Fitting an antibody to a minor capsid protein

A surface rich in amides, carboxylates and exposed backbone is awkward to bind, because each polar group taken out of water needs a new hydrogen-bond partner. This site on the minor capsid protein of Salinicoccus roseus mixed such groups with leucines and aromatic rings, and the binder was an antibody Fv. All structures and outcomes here were predicted by computation, and none was tested experimentally.

Target sequence: MFVESLVNHINANTDLNVSMNIRTEDSVLLRIAPSSPDPFNMDMQHSKNFSFQILTKHSNQFLAYSWIEQISQLLHGLSYSDIQDDDYNLIVLEETTSPNFVETNSSNQHIYTAIYNAEIIRK

Starting antibody: VH: QVQLVESGGVVVQPGGSLRLSCAASGFTFSDHTMHWVRQAPGKGLEWVSLIYRGGITGHYSDSVKGRFTISRDNSKNSLYLQMNSLRTEDTALYYCAKGRAEPRSANAMDAWGQGTLVTVSS VL: QSVLTQPPSASGTPGQRVTISCSGSSAIFEYLDVNWYQHLPGTAPKLLIYSNNKRPSGVPDRFSGSKSGTSASLAISGLQSEDEADYYCAAFVHYIGTVFGGGTKLTVL

Backbone model:
């Protein structure tokens, strides 16, 4: 799965433990977001758009921000060969929403988010 | 049987350059964050740098930022430290250290080499 | 000046319990795990405690760690002459790196 390869890449190149599971404790979540339908073209290439959201939450607001900023910096430097996936190559990754504050939840955890779009192509 | 063997420590003049190496064996090198830690004569331990297991990103202490570059080659089980613009205060015994594989304790350095001595002197 | 403050020295007699403190100067330290290292001169440092209170395999249970708020402590019970060494606390500050305390020289009398 391309999303698992992406999570593994982030975890291999940060001190974070990104998961796709919602957790009650201070954590970093990656979840799939809606994406636009893939355009057809004359050569029948099978590129796909894959959108995802990063959510960080921590009882210390500076840490919640620094966690998402570290991911943002890693992903800005990303080249297509950095993600090892059996089925897909990454063509481009775009930060469509920069890190921003969402809310402080009822457990006094501060939440930040960023949104990305990846264009991937079948090998 | 975890082993970390540093090499490359020599006497060098201020402003010079030096590359340190660390050869790793007895564990899966690519599963671990790797560190350089130094100890100047009569001083305590000072963390120098780390590189994450992916080999793309790392961090540096402020005292070496912009002058030192950490790198790793997972296919050769090797860690490197390129040291440029050396100063007399960089004189120290340089240790290579391995972080734990468990993600929550990955920055606890559970194996260390014997160190390689760098002397920066006129 | 260190972000993590340790007493420069400590002492005890064989069989005593000795504690070594480690105090963080910033509130962020409350959220950070503390590791402890033993350093015998002429040898490589050795990890004694990780994640505040956990011992690696091979470390005797007379070594224990604890943390409360911004303060951490290493305790050595049943002090032995071979425990004479330098002791360092350390914490990983996210996105910055590892910070060591200044070290405590333990003398066994």
């Amino acid at each position: 799965m391309f999303v698992e390869s992406l999570v593994n890449h982030i975890n291999a190149n940060t001190d974070l433990n990104v998961s796709m599971n919602i957790r009650t404790e201070d954590s970093v979540l990656l979840r799939i977001a809606p994406s636009s339908p893939d355009p057809f073209n004359m050569d029948m290439q099978h590129s796909k758009n894959f959108s995802f959201q990063i959510l960080t939450k921590h009882s210390n607001q500076f840490l919640a921000y620094s966690w998402i900023e570290q991911i943002s910096q890693l992903l800005h430097g990303l080249s297509y060969s950095d993600i090892q996936d059996d089925d897909y190559n990454l063509i481009v990754l775009e930060e469509t929403t920069s890190p921003n504050f969402v809310e402080t939840n009822s457990s006094n955890q501060h939440i930040y988010t960023a949104i990305y779009n990846a264009e991937i192509i079948r090998k | 049987q975890v082993q970390l063997v540093e090499s490359g420590g020599v006497v060098v003049q201020p402003g010079g350059s030096l590359r340190l190496s660390c050869a790793a064996s007895g564990f899966t090198f690519s599963d671990h964050t790797m560190h350089w830690v130094r100890q100047a004569p009569g001083k305590g331990l000072e963390w120098v740098s780390l590189i994450y297991r992916g080999g793309i990103t790392g961090h540096y202490s402020d005292s070496v930022k912009g002058r030192f570059t950490i790198s790793r080659d997972n296919s050769k089980n090797s860690l490197y430290l390129q040291m440029n613009s050396l100063r007399t205060e960089d004189t120290a015994l340089y240790y290579c250290a391995k972080g734990r594989a468990e993600p929550r304790s990955a920055n606890a350095m559970d194996a260390w080499g014997q160190g390689t001595l760098v002397t920066v002197s006129s | 000046q260190s972000v993590l403050t340790q007493p420069p020295s400590a002492s005890g007699t064989p069989g005593q319990r000795v504690t070594i403190s480690c105090s963080g100067s910033s509130a962020i330290f409350e959220y950070l795990d503390v590791n402890w290292y033993q350093h015998l001169p002429g040898t490589a440092p050795k990890l004694l405690i990780y994640s505040n209170n956990k011992r690696p395999s091979g470390v005797p249970d007379r070594f224990s760690g604890s943390k409360s708020g911004t303060s951490a402590s290493l305790a050595i019970s049943g002090l032995q002459s071979e425990d004479e060494a330098d002791y360092y606390c350390a914490a990983f500050v996210h996105y910055i790196g590892t910070v060591f305390g200044g070290g405590t020289k333990l003398t066994v009398l």

Numbering is sequential along each chain. At the start, heavy-chain CDR-H2 lay against target A12 to D15, where a helix ran into a loop, while light-chain CDR-L1 and CDR-L3 met the target helix carrying L63, W67 and Q70.

The variant with heavy-chain I56Y+G58A and light-chain H94F+Y95F was predicted to be a worse binder than the start. Heavy-chain Y56 reached target H9, L74 and L78 and hydrogen-bonded to D82. The light-chain phenylalanines, however, lacked polar groups to keep the hydrogen bonds to target D15 and Q73, and their packing shrank, which may have outweighed that gain.

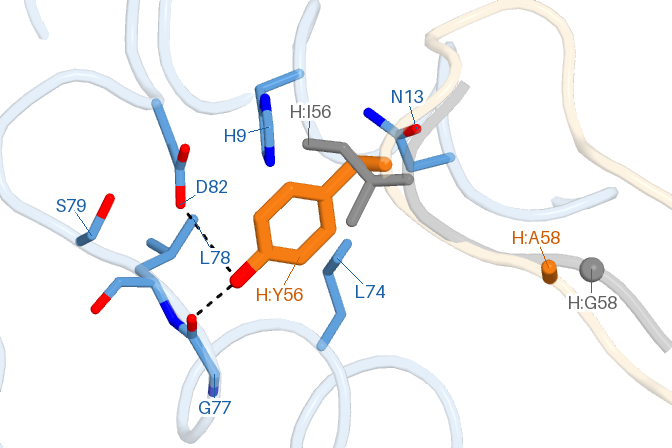
Heavy-chain I56Y+G58A near target H9, N13, L74 and D82, with old side chains gray, new ones orange and target residues blue. Dashes in these pictures mark polar contacts in a single prediction; the text follows the consensus of the predictions, so the two can differ.

Heavy-chain T57M+R104Y improved predicted binding. In CDR-H3, the arginine had made no steady contact, whereas the tyrosine lay against target L16, N17 and W67 and hydrogen-bonded to the backbone of D15 and N17. The methionine traded a hydrogen bond to target N13 for packing against N13, Q73 and L74. Either swap could have helped by burying more surface, and both entered the running best.

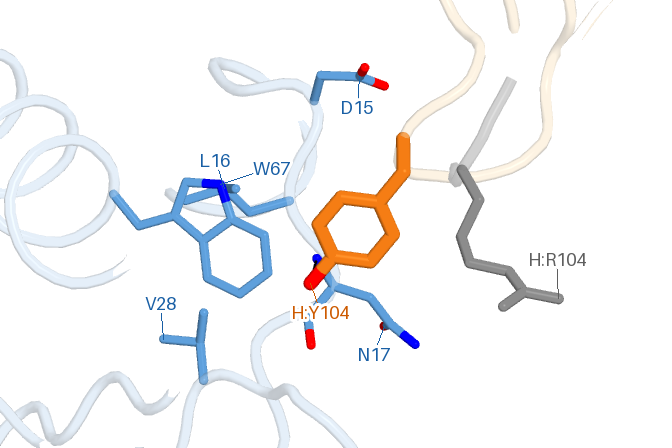
Heavy-chain R104Y near target D15, L16, N17 and W67, with the old binder laid onto the new pose.

What heavy-chain G54A+E102K with light-chain L32I+H94Y produced was weaker modelled binding. Light-chain position 32 let go of target L63, and position 94 moved from target W67 to Q70. Heavy-chain Y52 also lost a hydrogen bond to target Q70, and the alanine's new contact with target A12 apparently did not compensate.

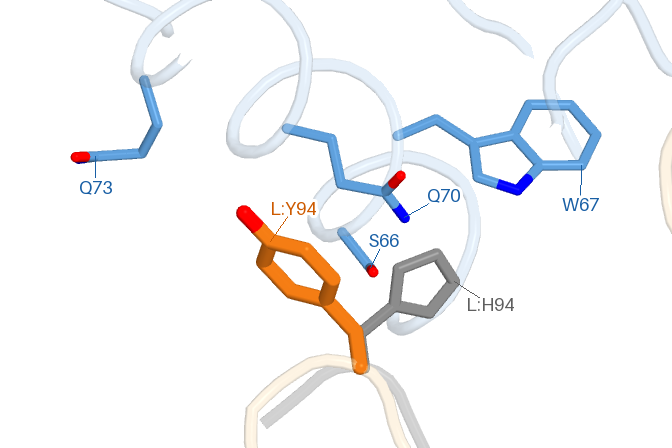
Light-chain H94Y beside target S66, W67, Q70 and Q73.

The heavy-chain G55P+I56T+P103T variant was computed to be a far worse binder than the running best. Heavy-chain T56 held target N13 but lost the isoleucine's contact with D82, and heavy-chain M57 left target Q73 and L74. Proline restricts the backbone far more than glycine, so it may have distorted CDR-H2.

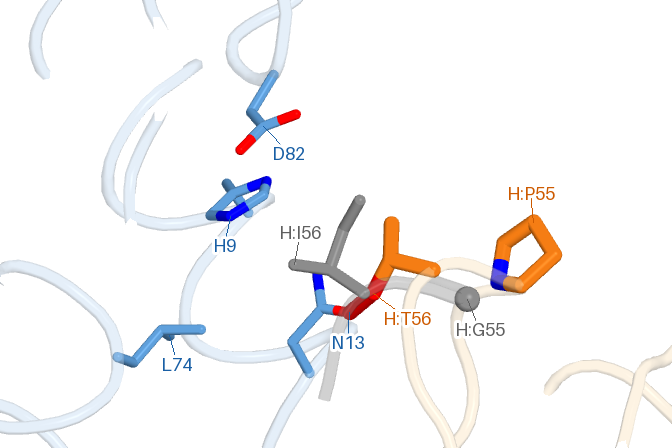
Heavy-chain G55P+I56T near target H9, N13, L74 and D82.

Heavy-chain R53I+P103K+Y104V+A106N weakened predicted binding. The lysine found hydrogen bonds to the backbone of target N11, T14 and L16. But the valine only grazed target N17, giving up the tyrosine's broad packing, and heavy-chain position 106 lost target D15. The new polar contacts seemed a poor exchange.

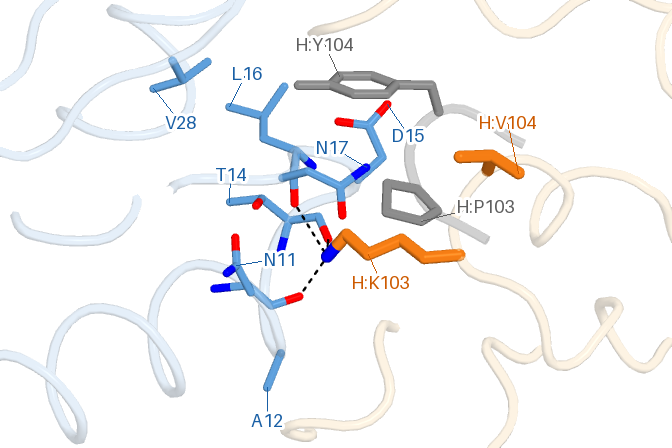
Heavy-chain P103K+Y104V along target N11, T14, L16 and N17.

Heavy-chain G55Y+I56Q+Y104N+N107D produced weaker binding in the model. The glutamine hydrogen-bonded to target H9 and reached L74 and L78, but the new asparagine hardly engaged the target loop from D15 to N17. The aspartate also placed a negative charge near target D15, probably a repulsive pairing.

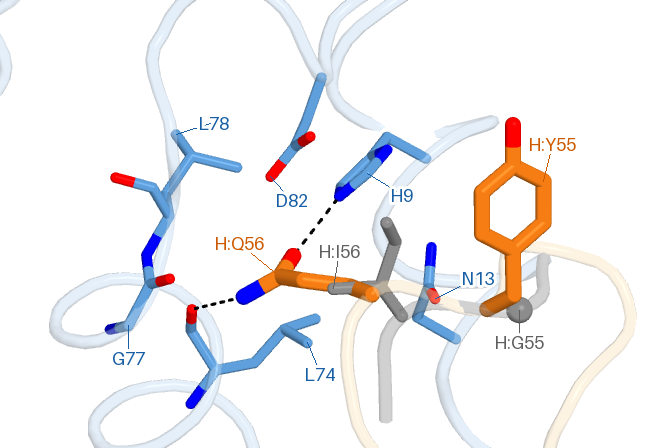
Heavy-chain G55Y+I56Q near target H9, N13, L74 and L78.

With heavy-chain G55R+I56N+Y104G and light-chain H94Y, the antibody was predicted to be a worse binder than the running best. The asparagine gained a hydrogen bond to target D82, and the light-chain tyrosine gained one to target Q73. Glycine kept a backbone bond to target D15 but had no side chain to cover L16, N17 and W67, a plausible cost.

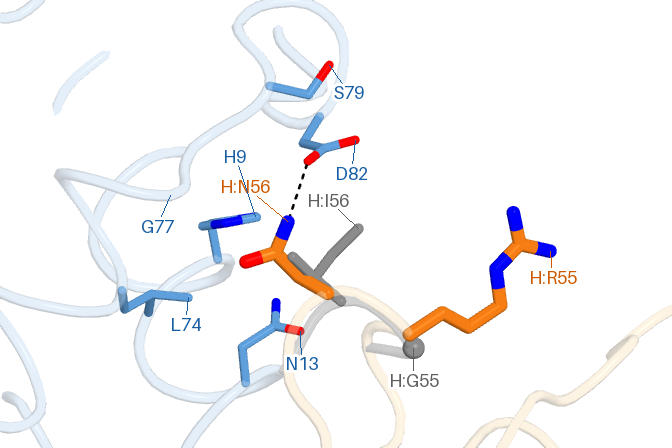
Heavy-chain G55R+I56N near target H9, N13 and D82.

Heavy-chain I56N+M57T+Y104G with light-chain Y95F greatly weakened computed binding. Backbone hydrogen bonds to target N13 and D15 survived, but the new heavy-chain residues shed packing against target L16, N17, W67, Q73 and D82. The phenylalanine picked up target Q73. Backbone pairing appeared insufficient without the surrounding side chains.

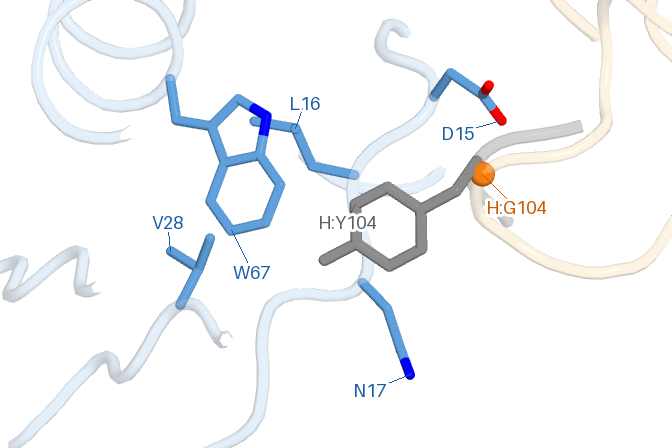
Heavy-chain Y104G beside target D15, L16, N17 and W67.

What heavy-chain Y104F with light-chain Y95T produced was weaker predicted binding. Phenylalanine preserved the ring's packing but lost the hydrogen bond to the target N17 backbone, and heavy-chain A106 left target D15. Light-chain position 95 only brushed the target before and after. That suggested a role for the heavy-chain tyrosine's hydroxyl, though the swaps were not separated.

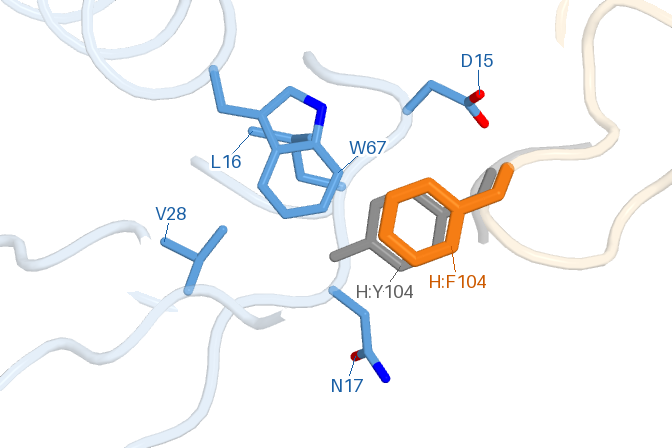
Heavy-chain Y104F beside target L16, N17 and W67.

The heavy-chain I56N+M57T+Y104G variant was modelled as a worse binder than the running best. Again the backbone bonds remained while packing on the target loop and helix fell away. The same swaps had fared worse still with light-chain Y95F, suggesting that the phenylalanine was a liability in this background.

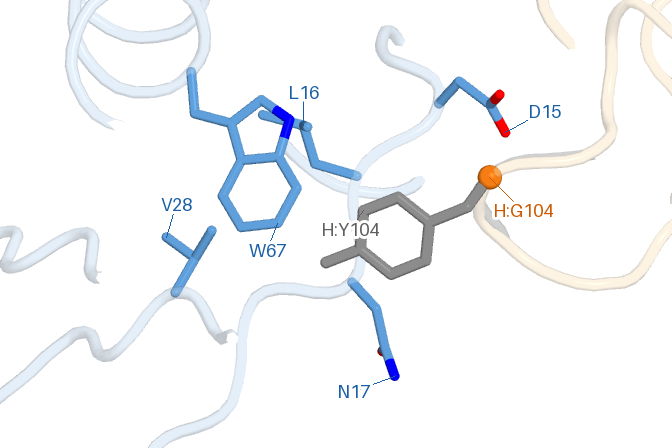
Heavy-chain Y104G near target D15, N17, V28 and W67.

Heavy-chain Y52D+G54S+P103A sharply weakened predicted binding. The antibody could not be placed reliably, so its new contacts were unknown. Heavy-chain Y52 had rested on target N13, T14 and D15, and an aspartate there would be expected to remove that cover and bring two carboxylates together.

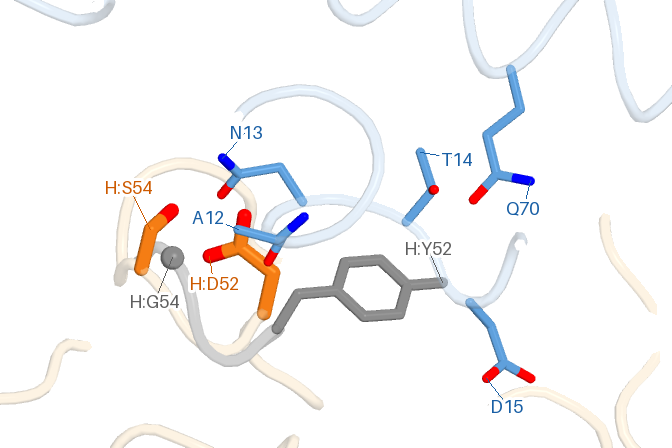
Heavy-chain Y52D+G54S laid onto the earlier design's pose, near target A12, N13, T14 and D15.

Heavy-chain Y52K+P103S with light-chain Y31F+L32M gave much weaker computed binding. This pose was also too uncertain to read. Since neither charge had served at heavy-chain position 52, loss of the ring was a plausible common cause, although both variants had also replaced heavy-chain P103, which had touched target N17.

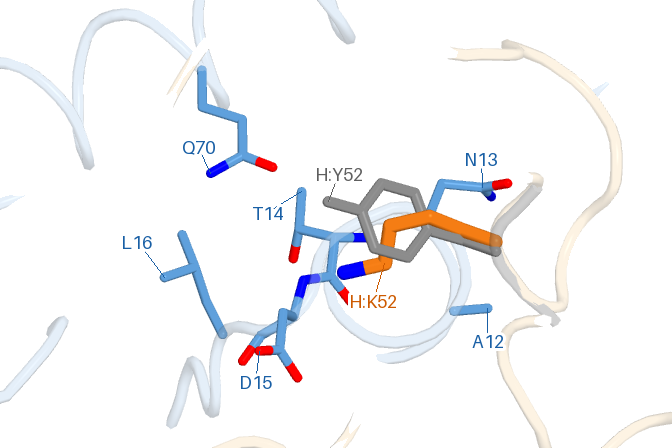
Heavy-chain Y52K laid onto the earlier design's pose, near target N13, D15 and Q70.

The variant carrying heavy-chain Y52F+G54A and light-chain Y31S+L32T was predicted to bind worse than the running best. The phenylalanine still covered target N13 to D15 but could not hydrogen-bond to Q70. Heavy-chain I56 lost its backbone bond to target N13, and light-chain S31 took over target L63 from position 32. Keeping the ring may explain why the setback was smaller than with charged replacements.

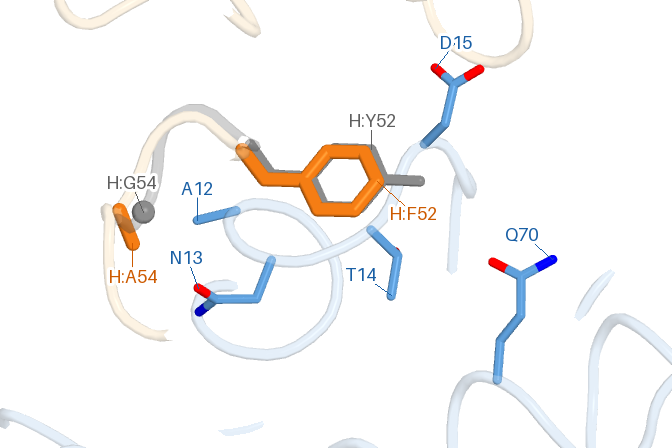
Heavy-chain Y52F+G54A near target A12, N13, D15 and Q70.

Heavy-chain I56Y+N107H with light-chain H94Y improved modelled binding. Heavy-chain Y56 extended the isoleucine's footprint to target H9, L74 and L78 and hydrogen-bonded to D82, a good match of ring and hydroxyl to a mixed patch. Heavy-chain H107 bonded to target D15, where the asparagine had been idle. Light-chain Y94 left target W67 to spread across F62, S66, E69 and Q70. All three swaps were carried forward, and their shares could not be separated.

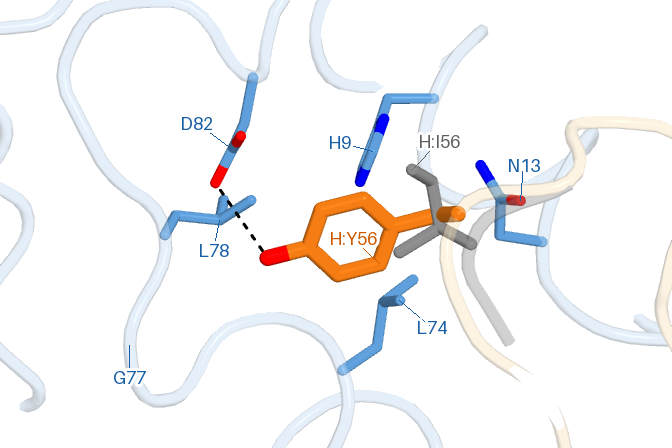
Heavy-chain I56Y among target H9, N13, L74, L78 and D82.

What heavy-chain G54S with light-chain Y94Q produced was far weaker predicted binding than the new running best. The serine added a hydrogen bond to target N13 and the glutamine one to target S66. Yet the light-chain ring's packing on target F62 and E69 vanished, as did the backbone bond from heavy-chain G55 to target N13. Lost aromatic surface, a disturbed glycine turn or both could have been responsible.

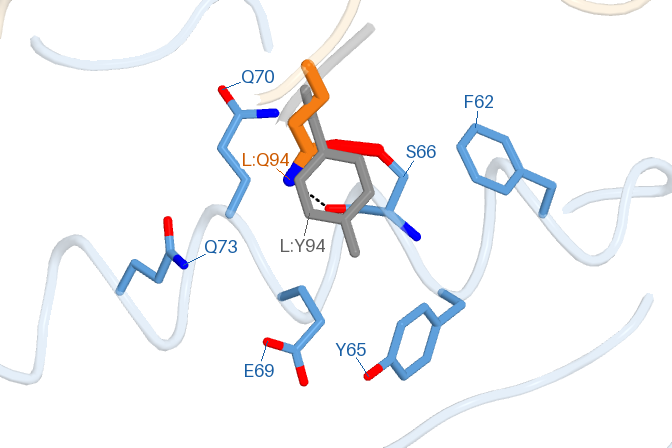
Light-chain Y94Q beside target F62, S66, E69 and Q70.

The light-chain F29Y+Y31A+L32S+Y95F variant was computed to be a better binder than the running best, and replaced it. The smaller CDR-L1 residues released target N60 and F62, with the alanine touching L63 instead, while light-chain Y29 made no steady contact. Light-chain F95 lay along target S66, E69, Q70 and Q73, and light-chain Y94 hydrogen-bonded to target D15 as several CDR-H3 backbone bonds to it lapsed. Trimming CDR-L1 may have let CDR-L3 settle differently on the helix.

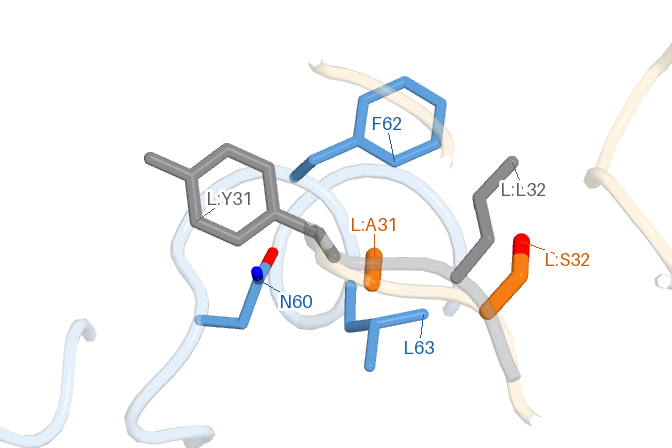
Light-chain Y31A+L32S near target N60, F62 and L63.

Heavy-chain G55R+Y56N+Y104G greatly weakened predicted binding. The asparagine lost target H9, L78 and D82, and the glycine lost target L16, N17 and W67. CDR-H3 regained backbone bonds to target D15, but these apparently could not replace two well-seated tyrosines.

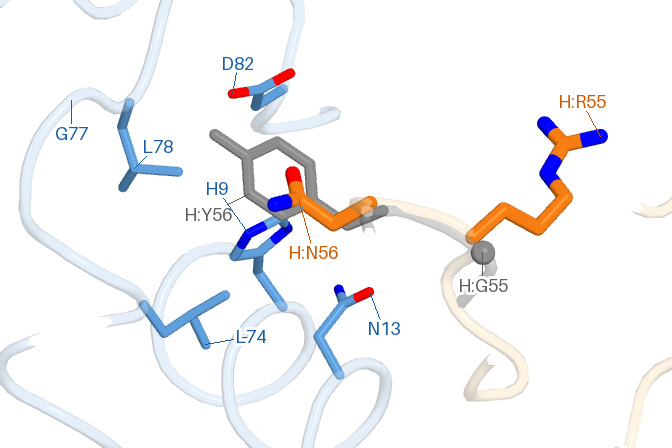
Heavy-chain G55R+Y56N near target H9, N13, L78 and D82.

The best design overall carried heavy-chain I56Y+T57M+R104Y+N107H and light-chain F29Y+Y31A+L32S+H94Y+Y95F. It was predicted to bind far better than the start, with a confidently modelled interface.

Final antibody: VH: QVQLVESGGVVVQPGGSLRLSCAASGFTFSDHTMHWVRQAPGKGLEWVSLIYRGGYMGHYSDSVKGRFTISRDNSKNSLYLQMNSLRTEDTALYYCAKGRAEPYSAHAMDAWGQGTLVTVSS VL: QSVLTQPPSASGTPGQRVTISCSGSSAIYEASDVNWYQHLPGTAPKLLIYSNNKRPSGVPDRFSGSKSGTSASLAISGLQSEDEADYYCAAFVYFIGTVFGGGTKLTVL

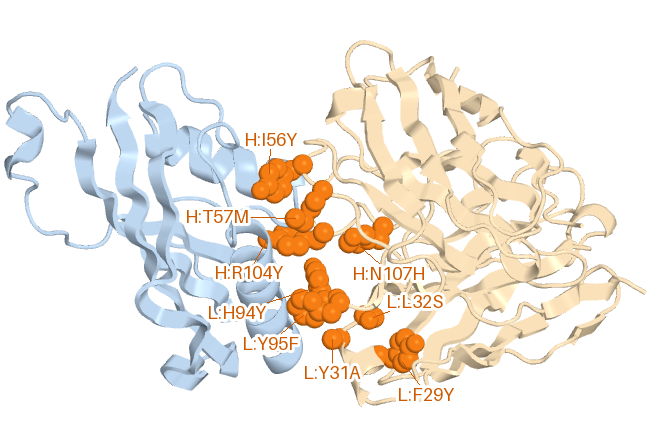
The final complex, with the target pale blue, the binder pale orange and side chains that differ from the start as orange spheres.

The predictions favored aromatic side chains that covered this surface while meeting its polar needs. On the heavy chain, that meant Y52 over target N13 to D15, Y56 between target H9, L74, L78 and D82, and Y104 against target L16, N17 and W67, with heavy-chain H107 beside target D15. On the light chain, they favored Y94 bridging target D15 and W67, and F95 along the helix, the latter only alongside Y94 and small residues at light-chain positions 31 and 32.

They also favored keeping heavy-chain G54 and G55, whose backbones bonded to target A12 and N13, and heavy-chain P103. They went against charge at heavy-chain position 52, acids near target D15, and replacing the interface tyrosines with smaller residues, even when new hydrogen bonds appeared. Because the swaps came in groups, these preferences applied most firmly to the combinations modelled.